The binder covers a mostly helical surface on a plasmid stabilization protein from Streptomyces, where leucines lie among charged and polar side chains next to a strand. The binder is an antibody Fv. Every structure and every change in binding described here is a computed prediction rather than a measurement.

Target sequence: MSAYRITFSAQARADLLALGELLAQEVLVGITAELGTDPHGGTSIERPLGGGPWDRVAFVAGWATVRYLVSEGPGIDPPVITVIRVIP

Starting design: VH: QVQLVQSGAEVKKPGASVKVSCKASGYTFDPYAIHWVRQAPGQGLEWMGYIIPLIGLTSYHQNFKDRVTMTRDTSISTAYMELSRLRSDDTAVYYCARVKLEVSSGTMEVIWGQGTTVTVSS VL: DIVMSQSPSSLSASVGDRVTITCKSSQSLYHSNFKKNALAWYQQKPGKSPKLLIYWASTRESGVPDRFSGSGSGTDFTLTISSLQPEDFATYYCQQRLDGGTFGQGTKLEIK

This is the structural model for those sequences.
Amino acid sequence: MSAYRITFSAQARADLLALGELLAQEVLVGITAELGTDPHGGTSIERPLGGGPWDRVAFVAGWATVRYLVSEGPGIDPPVITVIRVIP
Amino acid sequence: QVQLVQSGAEVKKPGASVKVSCKASGYTFDPYAIHWVRQAPGQGLEWMGYIIPLIGLTSYHQNFKDRVTMTRDTSISTAYMELSRLRSDDTAVYYCARVKLEVSSGTMEVIWGQGTTVTVSS
Amino acid sequence: DIVMSQSPSSLSASVGDRVTITCKSSQSLYHSNFKKNALAWYQQKPGKSPKLLIYWASTRESGVPDRFSGSGSGTDFTLTISSLQPEDFATYYCQQRLDGGTFGQGTKLEIK
Repeated sequence: MSAYRITFSAQARADLLALGELLAQEVLVGITAELGTDPHGGTSIERPLGGGPWDRVAFVAGWATVRYLVSEGPGIDPPVITVIRVIP
Repeated sequence: QVQLVQSGAEVKKPGASVKVSCKASGYTFDPYAIHWVRQAPGQGLEWMGYIIPLIGLTSYHQNFKDRVTMTRDTSISTAYMELSRLRSDDTAVYYCARVKLEVSSGTMEVIWGQGTTVTVSS
Repeated sequence: DIVMSQSPSSLSASVGDRVTITCKSSQSLYHSNFKKNALAWYQQKPGKSPKLLIYWASTRESGVPDRFSGSGSGTDFTLTISSLQPEDFATYYCQQRLDGGTFGQGTKLEIK
């Protein structure tokens, strides 16, 4: 069960459209299962030259690089993952 | 049990709009595309488009893009297809279908709704 | 949009016959990431929703009899029924699954 609400930027939606339905589905299932439960674990790292520990990249579904932001802390309930890019 | 249940039959006049619902149960609704396919009497299957509920992402066939709107309400696991400016040749059975790819096996599953008859007549 | 063309439009055959239905796409259906062709075959009987028979061009759906087989690649695909049974008289559709989900126009298989 994901403790995080997952949202998508306009660019992430465009990235997913460009992948097509089947690859988009694979990535979306992976984002929900892998990042939605543990956005700091697994292959997740702070994005190089990014905005800090909340600005992350991870390898999802075994092939996609996903850039996302994590918004959490006091006054943020539920915590939020905002997917910025999905790069094959 | 995975199931797609569609709204009931509709009779409409030319120029009106119709909105067909497709309620999903028995699986996690959000990440799996819902496709809409219609079939006019005695004719073949015509793909209209799909929506991915998690993100509201749609893809429409060119023949419908100016008249169709696909939406969803994830809180009730329901997808919708609205077709506007109806014509008599929009008379058809309208189906929703869920397509699921099992990542680990590569297995593809397709589940169909029961169909919704829409009749457009003067 | 990818255009799908089926032939023949209709076919008369007897129980026990081997039949072949062909499907051509306006562009290759090969998916480089899955390394498979995104082509499905469906069976539909009057008054019923379509039933998936074959996906990825040649993979048989669970519960589909061995007499149904799919082959082909790129733009040319074939559904073969090796020995027709009475329950096989139906309309058959191919569908591309690479970009959207457009269907061929259908092949009506009738008893001779």

Numbering is sequential along each chain. Binder residues are labelled VH or VL, and all others belong to the target.

At the start, CDR-H2 lies against Phe8, Leu16, Leu17 and Leu28, while the VL loops cover Leu22 and Leu23. CDR-H1 and CDR-H3 between them reach Gln25, Glu26 and Val29. Glu21 is surrounded by VH Ala33, VH His35, VH Tyr50 and VL Arg97. Each trial mutates the running best, initially the starting design.

## Trial 1: VH 32 and 50

With phenylalanine in place of VH Tyr32 and leucine in place of VH Tyr50, the design scores about level with the running best. The CDR-H1 ring still rests on Gln25 and Val29 without its hydroxyl, and the CDR-H2 leucine still meets Glu21. Neither tyrosine appears essential, but the mutations are not kept.

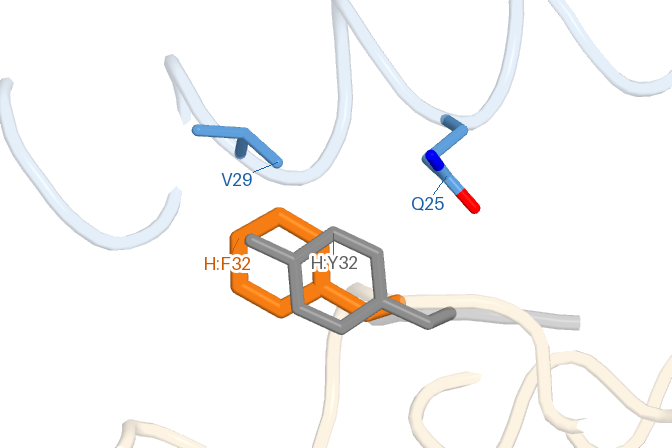
Phenylalanine in place of VH Tyr32 is shown near Gln25 and Val29, with the old side chain gray, the new one orange and target residues blue. Each close-up shows one of several predicted models, with close polar atoms joined by dashes; the text goes by what most predictions agree on, which may be fewer bonds.

## Trial 2: VH 101 and VL 33

Threonine in place of VH Leu101 and tyrosine in place of VL Asn33 leave the score essentially unchanged. The CDR-H3 backbone hydrogen bond to Gln25 survives. In CDR-L1, tyrosine reaches beyond Leu23 to hydrogen-bond with Glu26 and Trp63, but VL Trp56 loses Leu22, possibly offsetting that gain. Neither mutation is retained.

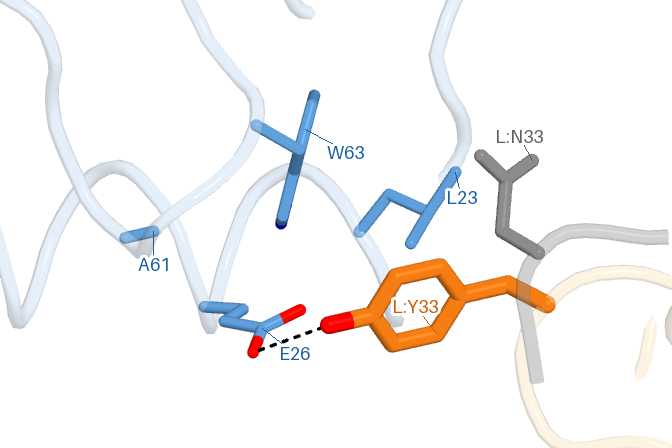
Tyrosine in place of VL Asn33 is shown with Leu23, Glu26 and Trp63.

## Trial 3: VH 33 and VL 34

A variant with proline in place of VH Ala33 and isoleucine in place of VL Phe34 scores on a par with the running best, which stands. Proline touches Gln25 as well as Glu21. Isoleucine covers Leu22 and Leu23 as phenylalanine does, suggesting that these leucines accept a nonaromatic hydrophobic partner.

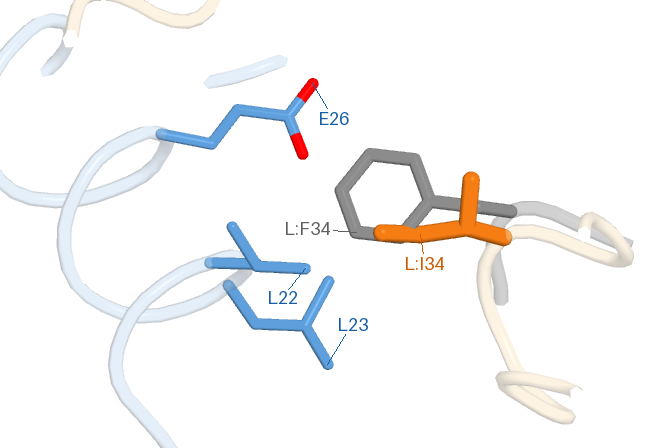
Isoleucine in place of VL Phe34 is shown with Leu22 and Leu23.

## Trial 4: VH 35 and 54

With arginine in place of VH His35 and lysine in place of VH Leu54, the design scores far below the running best. Arginine turns the hydrogen bond to Glu21 into a salt bridge. Lysine keeps Phe8, but both it and VH Ile55 lose Leu28. A charge on this hydrophobic patch is probably costly, although arginine may share the blame.

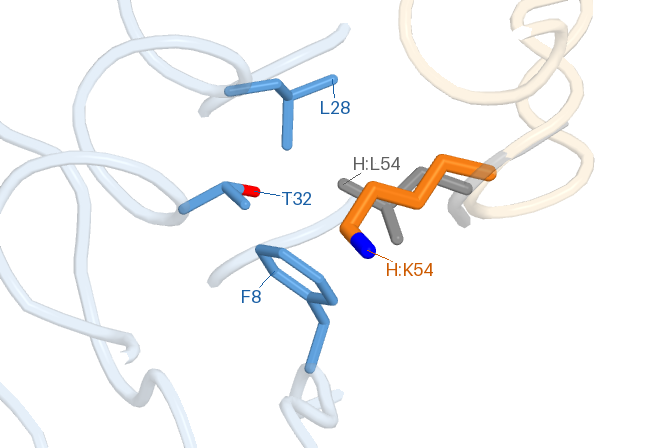
Lysine in place of VH Leu54 is shown with Phe8 and Leu28.

## Trial 5: VH 35 and VL 34

Tyrosine in place of VH His35 and tryptophan in place of VL Phe34 put the score below the running best. Tyrosine preserves the hydrogen bond to Glu21. Tryptophan, however, leaves Leu22 and only grazes Leu23 and Glu26, so it may be too bulky for a site that accommodates phenylalanine or isoleucine.

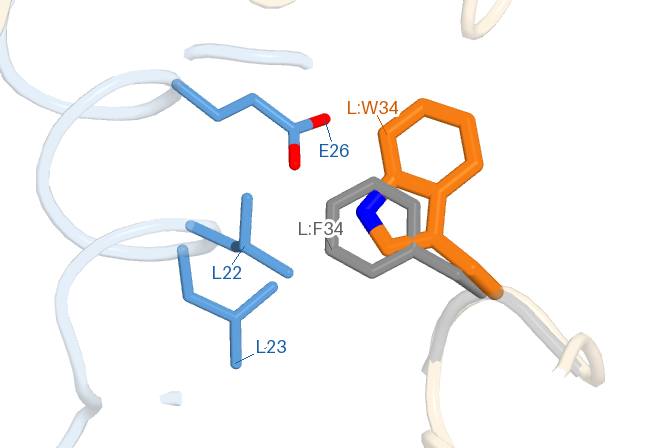
Tryptophan in place of VL Phe34 is shown with Leu22, Leu23 and Glu26.

## Trial 6: VH 31 and 33

With isoleucine in place of VH Pro31 and serine in place of VH Ala33, the design scores above the running best. Isoleucine extends the hydrophobic contact from Val29 to Leu28, and the serine hydroxyl adds a hydrogen bond to Glu21. Nearby, VH Val103 gains Val29 while VH Leu54 gives up Leu28. Either CDR-H1 mutation could contribute, and both are carried forward.

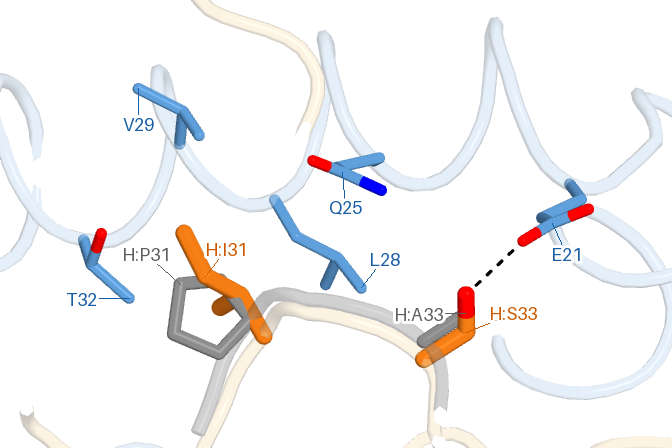
Isoleucine in place of VH Pro31 and serine in place of VH Ala33 are shown with Glu21, Leu28 and Val29.

## Trial 7: VH 35 and 56

Arginine in place of VH His35, paired with tyrosine in place of VH Gly56, scores below the running best. The salt bridge to Glu21 forms again, and a marginal contact with Arg13 becomes a backbone hydrogen bond, but VH Ile31 loses Leu28. These contacts do not clearly explain the decline, though arginine may crowd the space around Glu21.

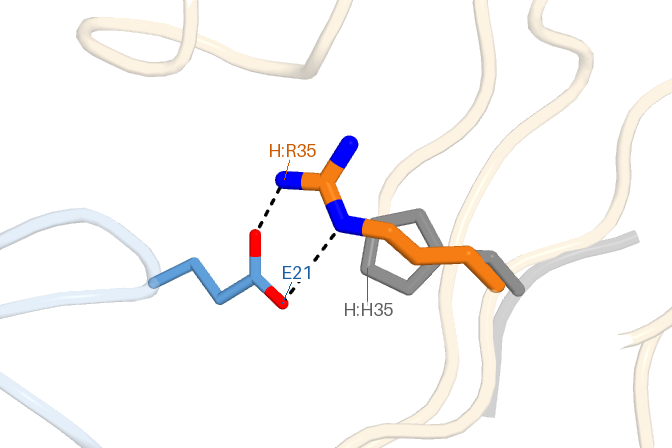
Arginine in place of VH His35 is shown with Glu21.

## Trial 8: VH 103 and VL 56

A variant with lysine in place of VH Val103 and arginine in place of VL Trp56 scores below the running best. Lysine forms a salt bridge with Glu26 but gives up Val29. The CDR-L2 arginine finds no lasting partner, and Leu22 loses both the tryptophan and VH Met108. The ion pair seems insufficient to repay the lost hydrophobic packing.

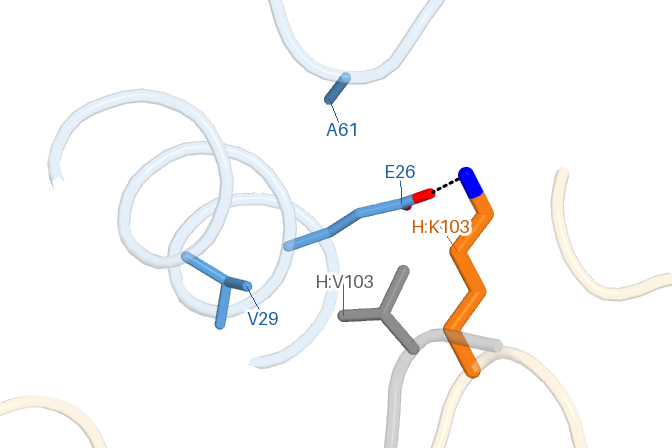
Lysine in place of VH Val103 is shown with Glu26 and Val29.

## Trial 9: VH 100 and VL 56

Aspartate in place of VH Lys100 and tyrosine in place of VL Trp56 put the score far below the running best. Neither new residue holds a target contact, and Leu22 again loses the same partners. Although the original lysine only brushes Gln25, VH Leu101 now loses its hydrogen bond there and VH Val103 leaves Val29. The charge reversal may disturb the shape of CDR-H3.

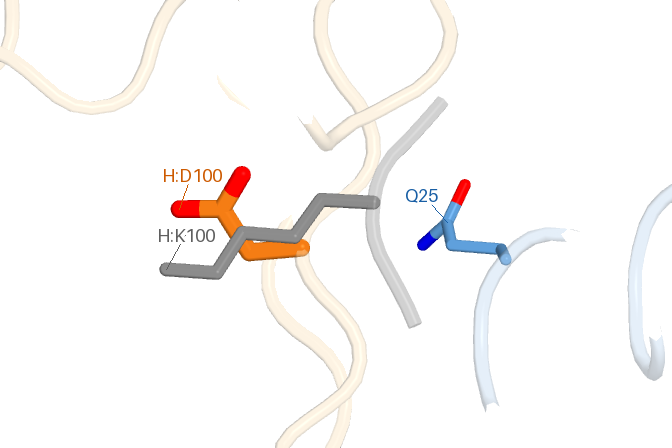
Aspartate in place of VH Lys100 is shown with Gln25.

## Trial 10: VH 99 and VL 33

Leucine in place of VH Val99, together with histidine in place of VL Asn33, scores above the running best. Where valine hardly reaches the target, leucine lies against Glu21 and makes a backbone hydrogen bond to Gln25. Histidine keeps Leu23, adds Trp63 and hydrogen-bonds to Glu26. No contact is lost elsewhere, which may explain the contrast with trial 2. Both mutations are carried forward.

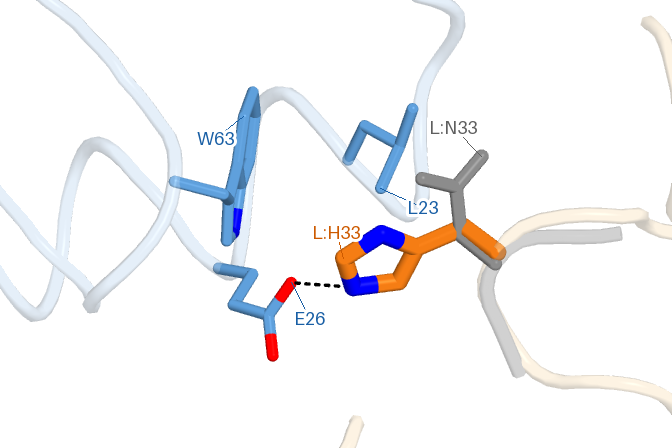
Histidine in place of VL Asn33 is shown with Leu23, Glu26 and Trp63.

## Trial 11: VH 55 and 101

With tryptophan in place of VH Ile55 and glutamine in place of VH Leu101, the design scores far below the running best. Tryptophan keeps Phe8 and gains Leu28, but loses Leu16 and the backbone hydrogen bond to Arg13. Both glutamine and VH Leu99 lack the earlier backbone bonds to Gln25. CDR-H2 and CDR-H3 both appear less well seated.

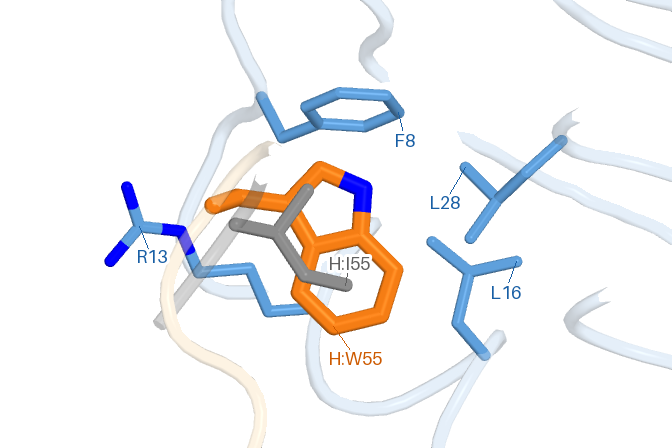
Tryptophan in place of VH Ile55 is shown with Phe8, Arg13, Leu16 and Leu28.

## Trial 12: VH 33 and 54

Histidine in place of VH Ser33 and asparagine in place of VH Leu54 give a score below the running best. Histidine touches Glu21 without serine's hydrogen bond, and VH Tyr50 loses that residue, perhaps through crowding. The polar asparagine scarcely meets Phe8, and VH Ile55 loses Leu16, thinning the cover over the hydrophobic patch.

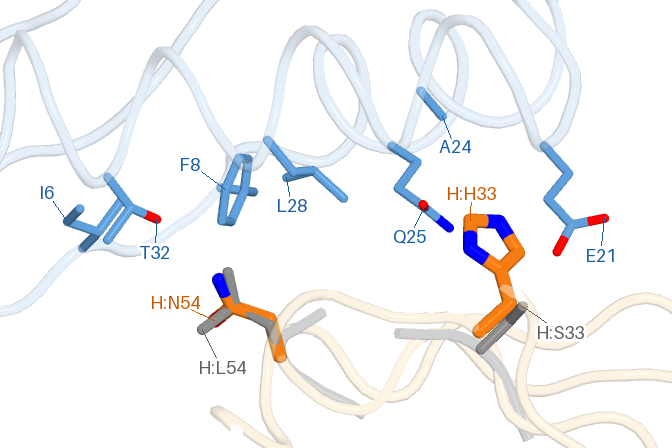
Histidine in place of VH Ser33 and asparagine in place of VH Leu54 are shown with Phe8, Glu21 and Leu28.

## Trial 13: VH 50 and 57

A variant with arginine in place of VH Tyr50 and tyrosine in place of VH Leu57 scores below the running best. Arginine adds a salt bridge to Glu21, while the new tyrosine keeps Leu17 but loses Arg13 and Leu16. VH Ile31 also leaves Gln25 and Leu28. Lost packing again seems to outweigh an ion pair.

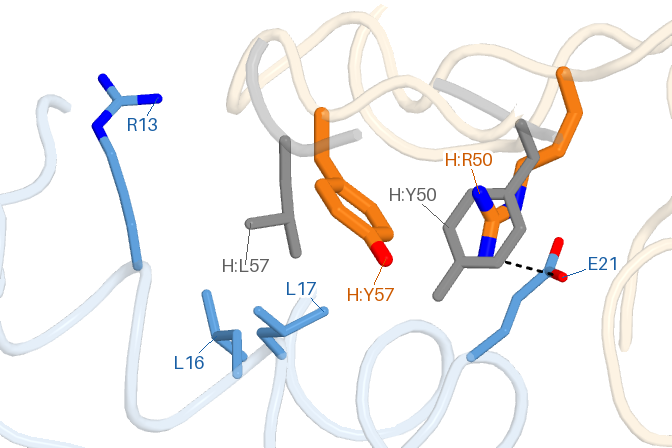
Arginine in place of VH Tyr50 and tyrosine in place of VH Leu57 are shown with Arg13, Leu16, Leu17 and Glu21.

## Trial 14: VH 55 and VL 33

Glutamate in place of VH Ile55, with glutamine in place of VL His33, scores below the running best. Glutamate trades Leu16 and the backbone bond to Arg13 for a salt bridge with that arginine, bringing a charge beside Phe8. Glutamine holds Leu23 but neither Glu26 nor Trp63. Either mutation could account for the drop.

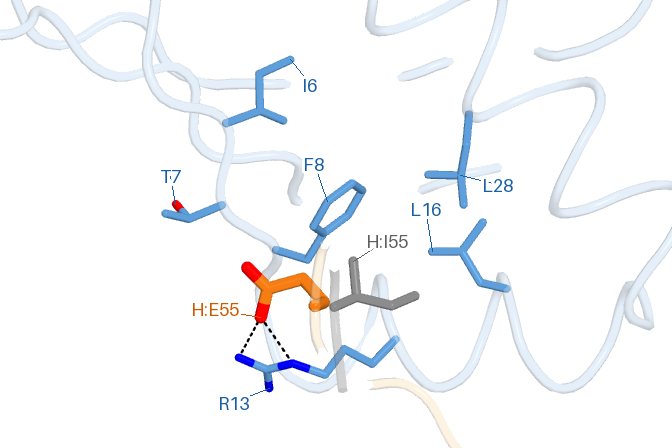
Glutamate in place of VH Ile55 is shown with Phe8, Arg13 and Leu16.

## Trial 15: VH 55 and 108

Valine in place of VH Ile55 and isoleucine in place of VH Met108 give a score above the running best. Valine retains Phe8, Leu16 and the backbone bond, and adds packing against Arg13 and Leu28, perhaps because a smaller side chain lets the loop settle closer. VH Ser33 gains a hydrogen bond to Gln25. However, the CDR-H3 isoleucine has little of methionine's contact with Leu22, and VL Arg97 loses its salt bridge to Glu21. Both mutations are kept, their separate effects unknown.

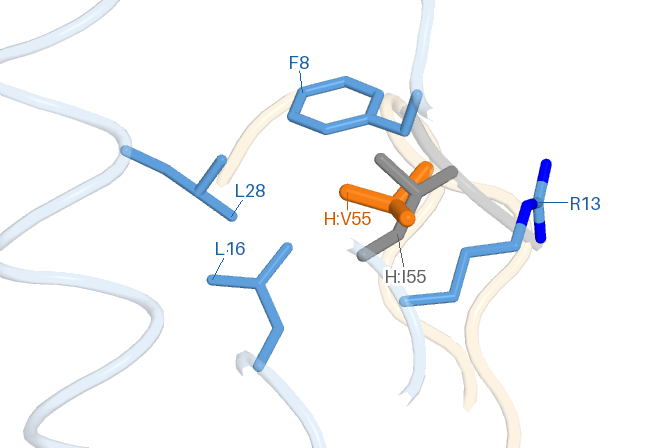
Valine in place of VH Ile55 is shown with Phe8, Arg13, Leu16 and Leu28.

## Trial 16: VH 31 and 33

With valine in place of VH Ile31 and alanine in place of VH Ser33, the design scores about level with the running best, which stands. Valine keeps Leu28 and Val29 but not Gln25, and alanine cannot make serine's hydrogen bonds. The salt bridge from VL Arg97 to Glu21 returns and may compensate.

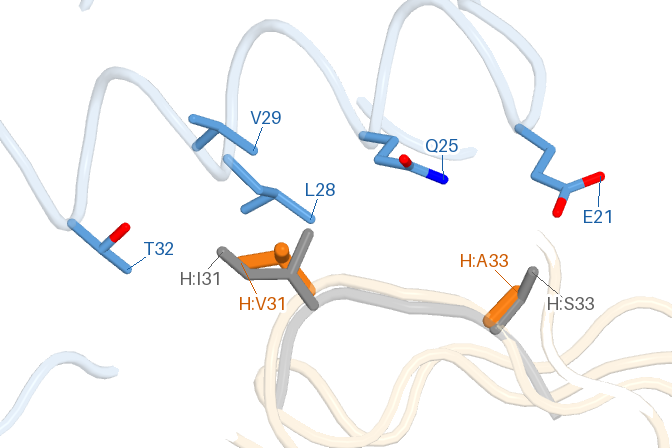
Valine in place of VH Ile31 and alanine in place of VH Ser33 are shown with Glu21, Gln25, Leu28 and Val29.

## The overall best and the target's preferences

The overall best comes from trial 15 and scores far above the starting design, with a confidently predicted interface. It carries VH Ile31, VH Ser33, VH Val55, VH Leu99, VH Ile108 and VL His33.

Final design: VH: QVQLVQSGAEVKKPGASVKVSCKASGYTFDIYSIHWVRQAPGQGLEWMGYIIPLVGLTSYHQNFKDRVTMTRDTSISTAYMELSRLRSDDTAVYYCARLKLEVSSGTIEVIWGQGTTVTVSS VL: DIVMSQSPSSLSASVGDRVTITCKSSQSLYHSHFKKNALAWYQQKPGKSPKLLIYWASTRESGVPDRFSGSGSGTDFTLTISSLQPEDFATYYCQQRLDGGTFGQGTKLEIK

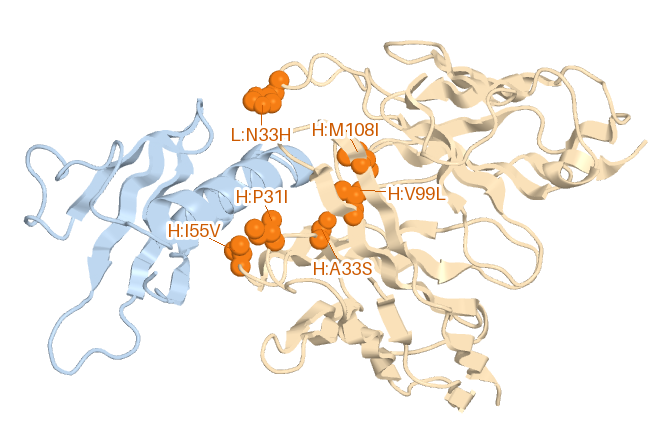
The final complex is shown with the target pale blue, the binder pale orange and side chains that differ from the start as orange spheres.

Because mutations come in pairs, preferences at single positions are inferences. The predictions favor aliphatic side chains over the patch around Phe8, Leu16 and Leu28: leucine at VH 54 and VH 57, valine at VH 55, and isoleucine or valine at VH 31. They also favor valine at VH 103 against Val29, tryptophan at VL 56 against Leu22, and phenylalanine or isoleucine at VL 34 across Leu22 and Leu23.

Around Glu21, the favored residues are a small one at VH 33 and histidine at VH 35. Gln25 is held by backbone hydrogen bonds from VH Leu99 and VH Leu101, while histidine at VL 33 links Leu23, Glu26 and Trp63.

The predictions disfavor polar or charged residues at VH 54 and VH 55, tryptophan at VH 55 or VL 34, larger residues at VH 35, and charge reversal at VH 100. Every variant whose new side chain forms a salt bridge also loses packing and scores below the running best, so the predictions favor preserving hydrophobic fit over adding charge pairs.